# Substitutions in a nanobody against a DUF6471 protein

Target, a bacterial DUF6471 domain-containing protein (possibly one domain of it): MYTILVSIRRYLHEEKNLFPFIRAELAKRNMTLEDLADSMKEMGIIKVSASSLSNKLNGHRNFLPDEMLVISKILDSDINLLFFNIEYTKRIQCS

Starting nanobody: QVQLVESGGGLVQAEGSLRLSCLVSGDFSSDSDMGWYRQAPGKQREFVARIYTSGKLDYADSVRGRFTISKDNSKKTLYLQMGSLQPEDTAVYYCRLLYGADYWGQGTQVTVSS

Backbone model:
């Protein structure tokens, strides 16, 4: 008999530091917002710029679903962690 | 349609070298984000090296200074030059391309014997 346990961890953030995990991944990779925008364009997000990304990271506009998916692939990271500050942990428990 | 085919893997002694190749076929941009990942038995796939759209290079700390990623756009080929190989580098190595979608090759086995 197998039990799948899913643990959820929600990380707090300050209002003026929205999306801390996106910012951390950019810093880790030494990526500018222009670099990210260029990569997003290659993935088919044609209306994106460094300034539009800055506005979204500062909470002045929302990320669109396609942008979230593409950014998660570019940053090689979980979409729930990047955009919702939530980490899911799966464990398989054999009893 | 984009397809990726890795080659150049094999068995090599510790401290040896290998060069992996990834031939990319189909319609894609030479500015595409490309990289190498690897998966050892019983472990999750992990990042090795990447060329971003900007041309900027990135490496996992475990391979920095030993591996070199490069590409030749005229041959549509991504390379990974692996030097100072250790048994811990034993894995299946995968090529990845981000262009319109997320593309992966089938992988090439690298085995480093002590």
């Amino acid at each position: 008999m197998y039990t799948i346990l899913v643990s959820i961890r929600r990380y707090l953030h300050e209002e003026k530091n929205l999306f801390p995990f996106i910012r951390a991944e950019l810093a880790k990779r030494n990526m500018t917002l222009e670099d990210l925008a260029d990569s997003m364009k290659e993935m088919g997000i044609i209306k994106v710029s460094a300034s539009s990304l800055s506005n979204k990271l500062n909470g002045h506009r929302n990320f669109l679903p396609d942008e979230m998916l593409v950014i998660s692939k570019i940053l090689d990271s979980d979409i729930n962690l990047l955009f919702f500050n939530i980490e899911y942990t799966k464990r398989i428990q054999c009893s | 349609q984009v397809q990726l085919v890795e080659s150049g893997g094999g068995l090599v002694q510790a401290e040896g070298s290998l060069r992996l190749s990834c031939l990319v076929s189909g319609d894609f941009s030479s500015d595409s984000d490309m990289g190498w990942y690897r998966q050892a038995p019983g472990k999750q796939r992990e990042f090795v090296a990447r060329i971003y759209t900007s041309g900027k290079l990135d490496y996992a700390d475990s391979v920095r200074g030993r591996f070199t990623i490069s590409k030749d756009n005229s041959k549509k080929t991504l390379y990974l030059q692996m030097g100072s190989l250790q048994p811990e580098d034993t894995a299946v190595y995968y090529c990845r391309l981000l262009y319109g979608a997320d593309y992966w090759g089938q992988g090439t086995q690298v085995t480093v014997s002590s």

The target site is mostly helical and includes acidic Asp35, Asp38, Glu42 and Asp76, basic Arg29 and Lys73, and nonpolar Met31, Met43 and Ile74. The nanobody meets it with all three CDR loops and framework Tyr37. Numbering is sequential along each chain rather than by an antibody scheme.

All structures and binding effects here are computed, not measured. Each variant makes one substitution in the current lead, the best nanobody so far.

## Asparagine in place of Gly100

Q: With asparagine in place of Gly100, would binding suffer?

A: No, predicted binding improves, and this variant becomes the current lead. Either residue at this CDR3 position makes a backbone-to-backbone hydrogen bond with target Glu42. The contacts do not explain the gain, though asparagine may restrain a loop that glycine leaves flexible.

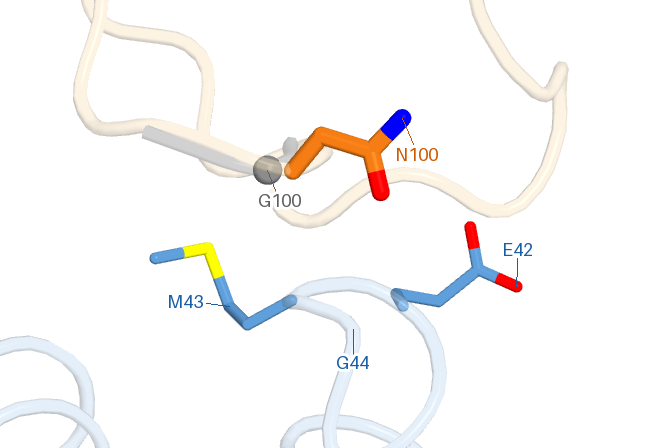
Asparagine (orange) in place of Gly100 (gray), with target Glu42, Met43 and Gly44 in blue. Dashes in these pictures mark polar contacts in a single prediction; only those that persist from model to model count as bonds in the text.

## Isoleucine in place of Tyr52

Q: Does isoleucine in place of Tyr52 reduce affinity?

A: Yes, predicted affinity drops sharply. In CDR2, the tyrosine hydrogen-bonds to target Arg29 and rests against both it and Met31. The variant has no reliable docked position, perhaps because isoleucine lacks the ring and hydroxyl for those contacts.

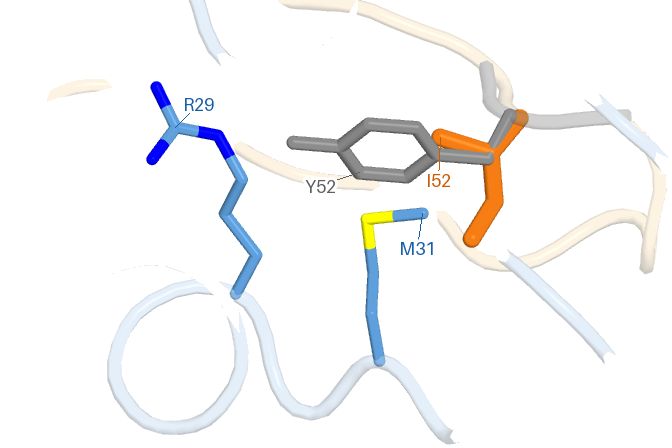
Isoleucine in place of Tyr52, overlaid on the earlier pose beside target Arg29 and Met31.

## Aspartate in place of Ser29

Q: Does aspartate in place of Ser29 leave the target more firmly bound?

A: No, it is predicted to be held far less firmly. This CDR1 serine hydrogen-bonds to target Glu42, whereas the variant cannot be placed with confidence. Aspartate probably brings charge repulsion where a hydroxyl served as a donor.

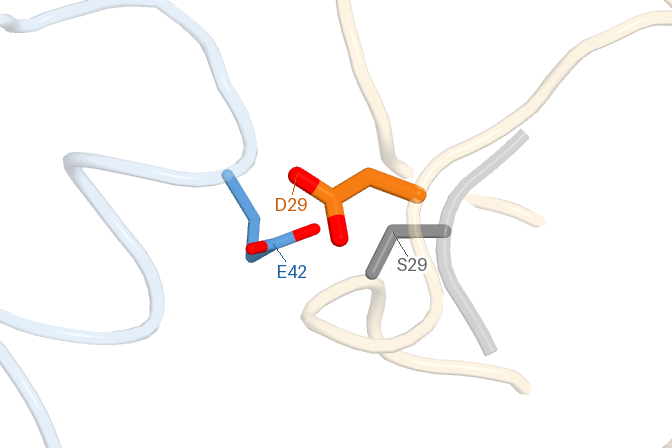
Aspartate in place of Ser29, overlaid on the earlier pose near target Glu42.

## Isoleucine in place of Asp102

Q: Does isoleucine in place of Asp102 make a weaker binder?

A: Yes, a much weaker one in the prediction. The CDR3 aspartate lies against target Lys73 and forms a salt bridge with it. Isoleucine cannot pair with that charge, which may be why no dependable complex emerges.

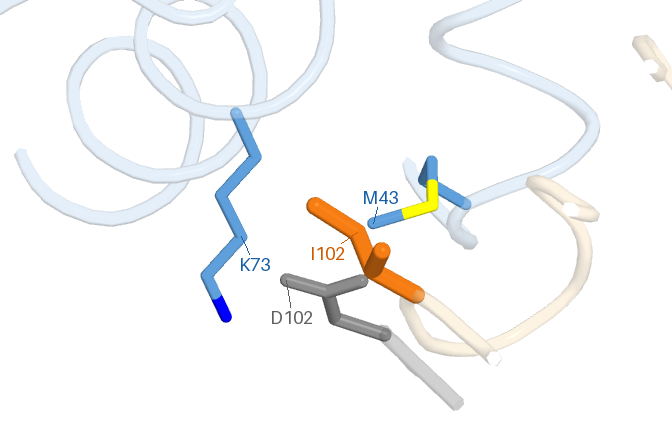
Isoleucine in place of Asp102, with target Met43 and Lys73.

## Glycine in place of Ser32

Q: With glycine in place of Ser32, would binding suffer?

A: No, modelled binding improves, and glycine joins Asn100 in the current lead. Both residues only graze target Glu42 from CDR1, but contacts shift elsewhere. Nanobody Asp33 gains a hydrogen bond to target Ser39, while nanobody Ser54 and Lys56 settle against target Asp35. Hydrogen bonds disappear from nanobody Ser29 to target Glu42, from nanobody Arg50 to the target's Ile74 backbone, and from nanobody Thr53 to target Ser39. Glycine's backbone freedom may allow a better overall fit.

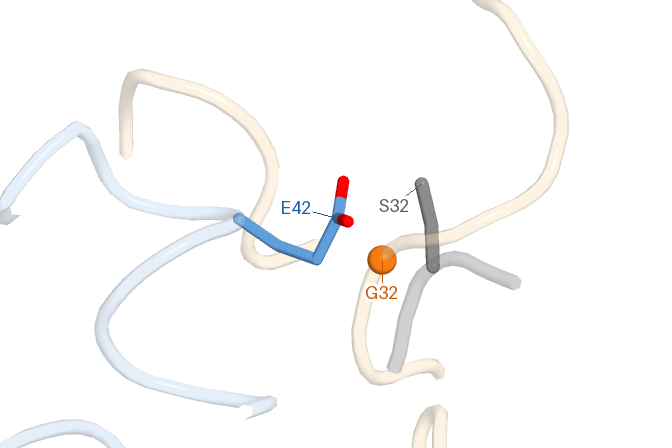
Glycine in place of Ser32, with target Glu42.

## Serine in place of Arg96

Q: Does serine in place of Arg96 reduce affinity?

A: Yes, computed affinity falls steeply. This CDR3 arginine forms a salt bridge with target Asp76, despite sitting near the like-charged Lys73. With short, neutral serine the docking becomes uncertain, suggesting that the bridge outweighs the repulsion.

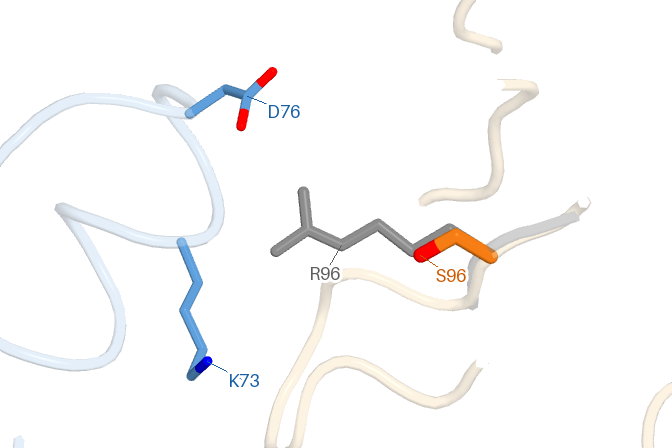
Serine in place of Arg96, overlaid on the earlier pose with target Lys73 and Asp76.

## Arginine in place of Tyr52

Q: Does arginine in place of Tyr52 leave the target more firmly bound?

A: No, the predicted hold is far looser, with no trustworthy pose. Arginine is long and can donate hydrogen bonds, but it probably cannot reproduce tyrosine's fit against target Met31 and Arg29. It would also bring a positive charge toward the latter.

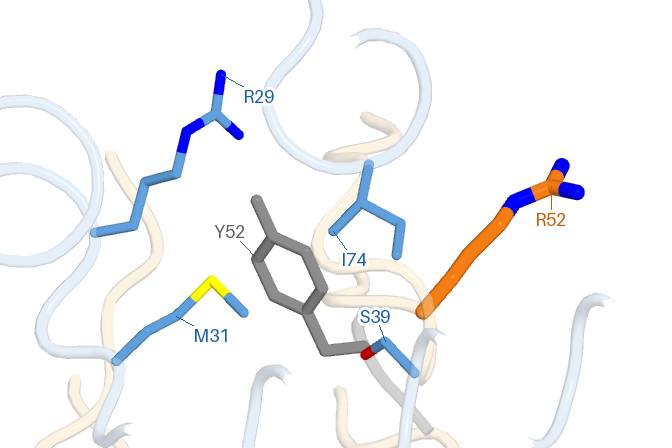
Arginine in place of Tyr52, with target Arg29, Met31, Ser39 and Ile74.

## Valine in place of Tyr52

Q: Does valine in place of Tyr52 make a weaker binder?

A: Yes, it is expected to be much weaker, and its placement is unresolved. Small, nonpolar valine offers no hydrogen bond to target Arg29 and little reach toward Met31. All three replacements lack tyrosine's hydroxyl-bearing ring, the likely common cause.

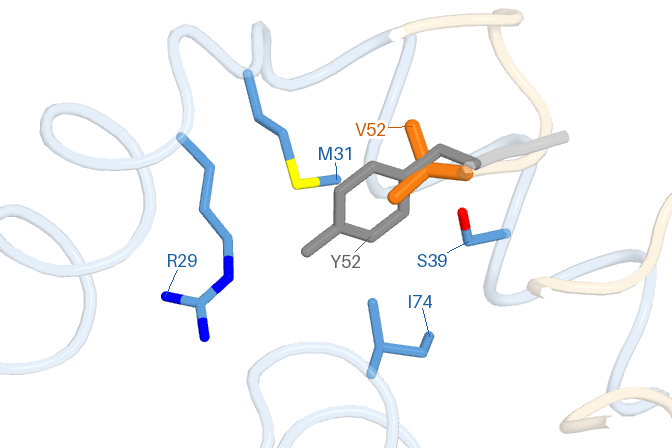
Valine in place of Tyr52, overlaid on the earlier pose with target Arg29, Met31, Ser39 and Ile74.

## Tyrosine in place of Thr53

Q: With tyrosine in place of Thr53, would binding suffer?

A: Yes, predicted binding suffers badly. The CDR2 threonine nestles against target Asp38, Ser39 and Glu42. Tyrosine keeps the two acidic contacts but loses Ser39. That seems little for so large a drop, although the ring may be too bulky to sit well against this helix.

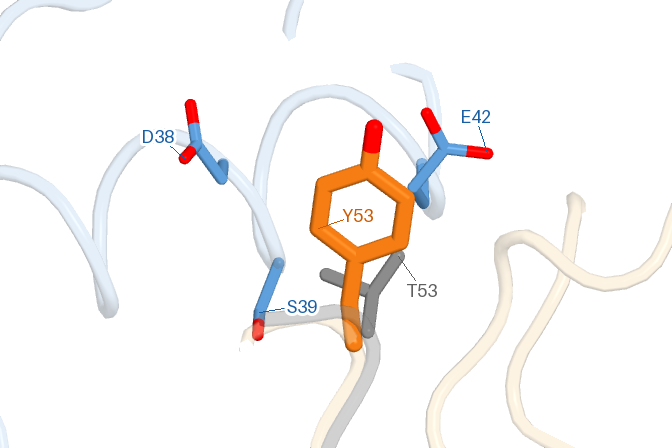
Tyrosine in place of Thr53, with target Asp38, Ser39 and Glu42.

## Phenylalanine in place of Leu98

Q: Does phenylalanine in place of Leu98 reduce affinity?

A: Yes, modelled affinity is greatly reduced. Leucine in CDR3 fits against target Met43, Lys73 and Ile74, while the variant finds no convincing arrangement. Both side chains are hydrophobic, so the broad, rigid ring is probably the wrong shape for this patch.

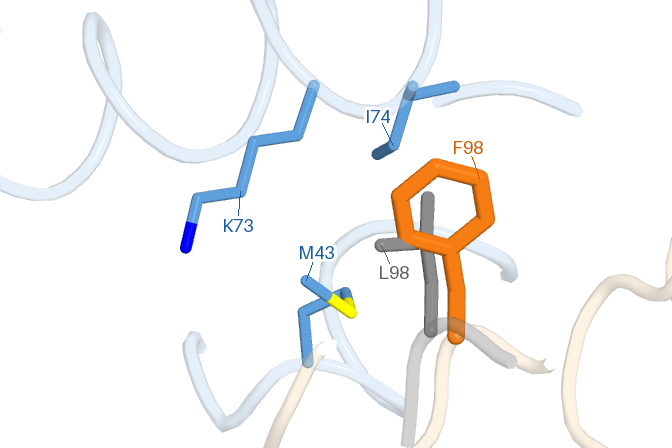
Phenylalanine in place of Leu98, with target Met43, Lys73 and Ile74.

## Tryptophan in place of Asp33

Q: Does tryptophan in place of Asp33 leave the target more firmly bound?

A: No, far less firmly by prediction. The CDR1 aspartate hydrogen-bonds to target Ser39, and the variant yields no reliable complex. Tryptophan removes the carboxylate and may also crowd the site.

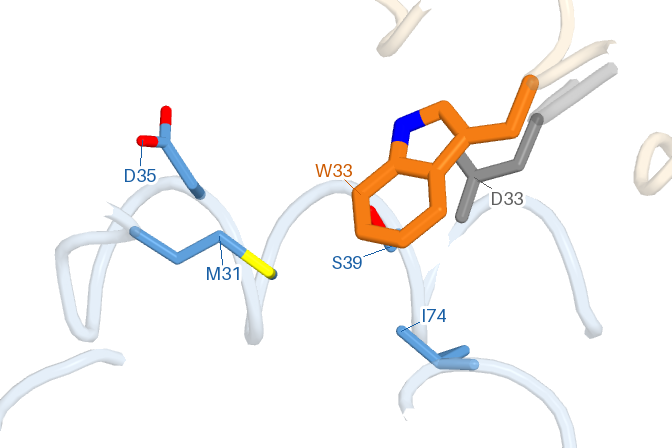
Tryptophan in place of Asp33, with target Met31, Asp35, Ser39 and Ile74.

## Leucine in place of Asp33

Q: Does leucine in place of Asp33 make a weaker binder?

A: Yes, computed binding is far weaker. Leucine cannot hydrogen-bond to target Ser39 and only brushes it and Ile74. Nanobody Tyr52 also loses its hydrogen bond to target Arg29, while nanobody Thr53 and Ser54 come away from target Asp38 and Asp35, respectively. The aspartate may therefore help seat CDR2.

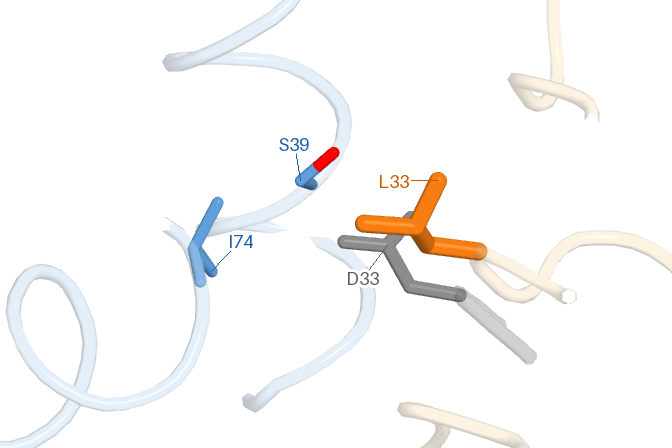
Leucine in place of Asp33, with target Ser39 and Ile74.

## Asparagine in place of Asp33

Q: With asparagine in place of Asp33, would binding suffer?

A: Yes, it is predicted to suffer severely, and the pose is left in doubt. Asparagine is about aspartate's size and could in principle still hydrogen-bond to target Ser39. Like tryptophan and leucine, however, it is neutral, which suggests that the negative charge itself matters.

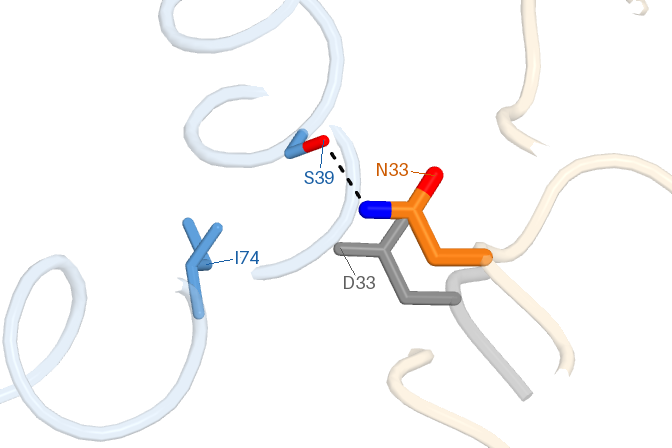
Asparagine in place of Asp33, with target Ser39 and Ile74.

## Histidine in place of Arg50

Q: Does histidine in place of Arg50 reduce affinity?

A: Yes, expected affinity is much lower, with no well-defined docking. In the current lead, this CDR2 arginine forms a salt bridge with target Asp76 while lying near the positive Arg29. Histidine, shorter and mostly neutral, probably cannot sustain the bridge.

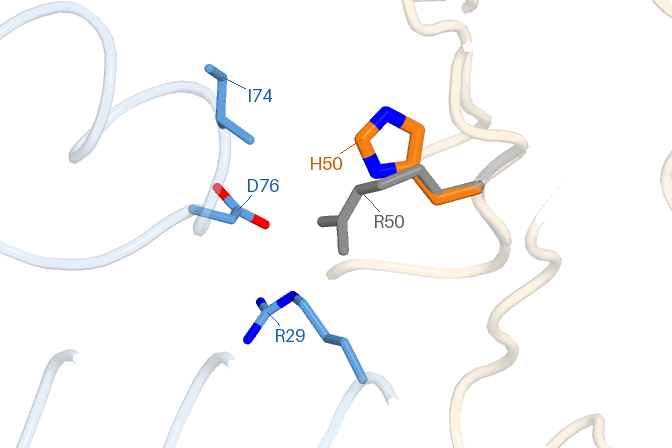
Histidine in place of Arg50, overlaid on the earlier pose with target Arg29, Ile74 and Asp76.

## Phenylalanine in place of Ser54

Q: Does phenylalanine in place of Ser54 leave the target more firmly bound?

A: No, the modelled grip is far weaker. The small CDR2 serine rests against target Asp35, but the variant cannot be positioned reliably. A large nonpolar ring may crowd that acid and shield it from water.

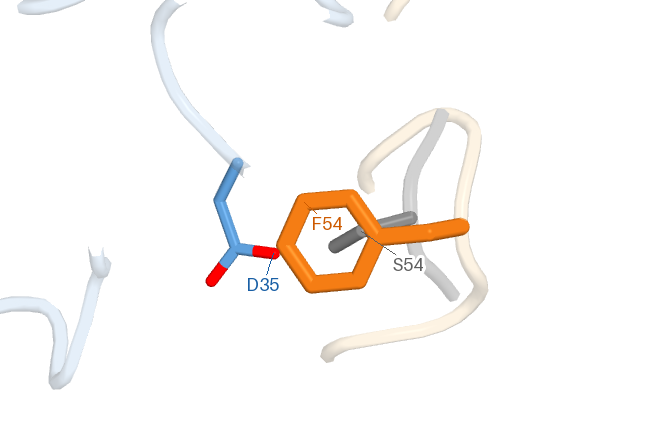
Phenylalanine in place of Ser54, overlaid on the earlier pose beside target Asp35.

## Methionine in place of Asp31

Q: Does methionine in place of Asp31 make a weaker binder?

A: No, it is predicted to be stronger, and the substitution is kept. The CDR1 aspartate presses against target Glu42, putting two negative charges together, whereas methionine makes no lasting target contact. Nanobody Ser30 and Thr53 gain hydrogen bonds to that glutamate, though nanobody Ser54 loses touch with target Asp35. The benefit probably comes from relieving repulsion.

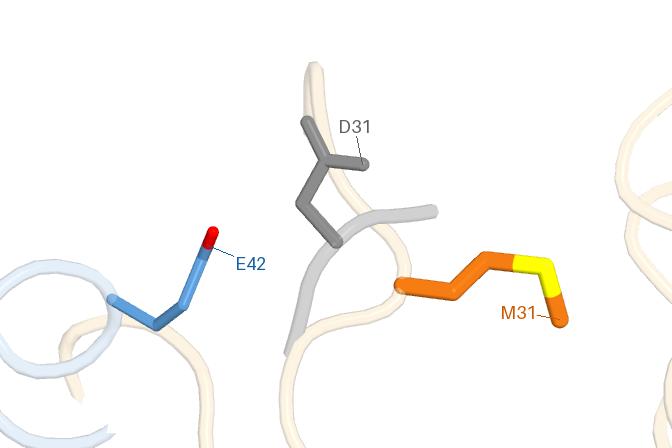
Methionine in place of Asp31, with target Glu42.

## The resulting nanobody

The best design carries methionine in place of Asp31, glycine in place of Ser32 and asparagine in place of Gly100. It is predicted to bind far better than the starting nanobody, and its interface is modelled with confidence.

Final sequence: QVQLVESGGGLVQAEGSLRLSCLVSGDFSSMGDMGWYRQAPGKQREFVARIYTSGKLDYADSVRGRFTISKDNSKKTLYLQMGSLQPEDTAVYYCRLLYNADYWGQGTQVTVSS

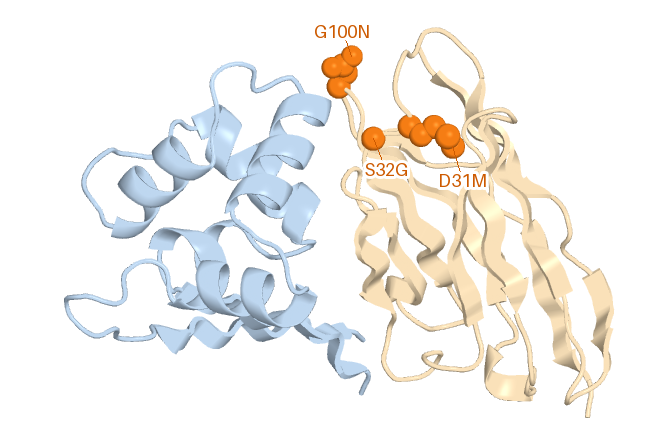
The whole final complex, with the target pale blue, the nanobody pale orange and side chains that differ from the start as orange spheres.

## What this target wants from a binder

The predictions favor matched charges: nanobody Arg50 and Arg96 for target Asp76, and nanobody Asp102 for target Lys73. Nanobody Asp33 appears to need its carboxylate beside target Ser39. Nanobody Tyr37 hydrogen-bonds to target Asp76 and nanobody Lys56 bridges to target Asp35, though neither is varied here.

For shape, they favor tyrosine at nanobody position 52 against target Arg29 and Met31, and leucine at 98 against target Met43, Lys73 and Ile74. Nanobody positions 53 and 54 fare better with small polar side chains than with the aromatic rings tried.

Around target Glu42, they favor neutral hydrogen-bond partners such as nanobody Ser30, Thr53 and the Asn100 backbone, with glycine nearby at 32. They disfavor acids at nanobody positions 29 and 31, broken salt bridges, and added bulk where a smaller residue already fits.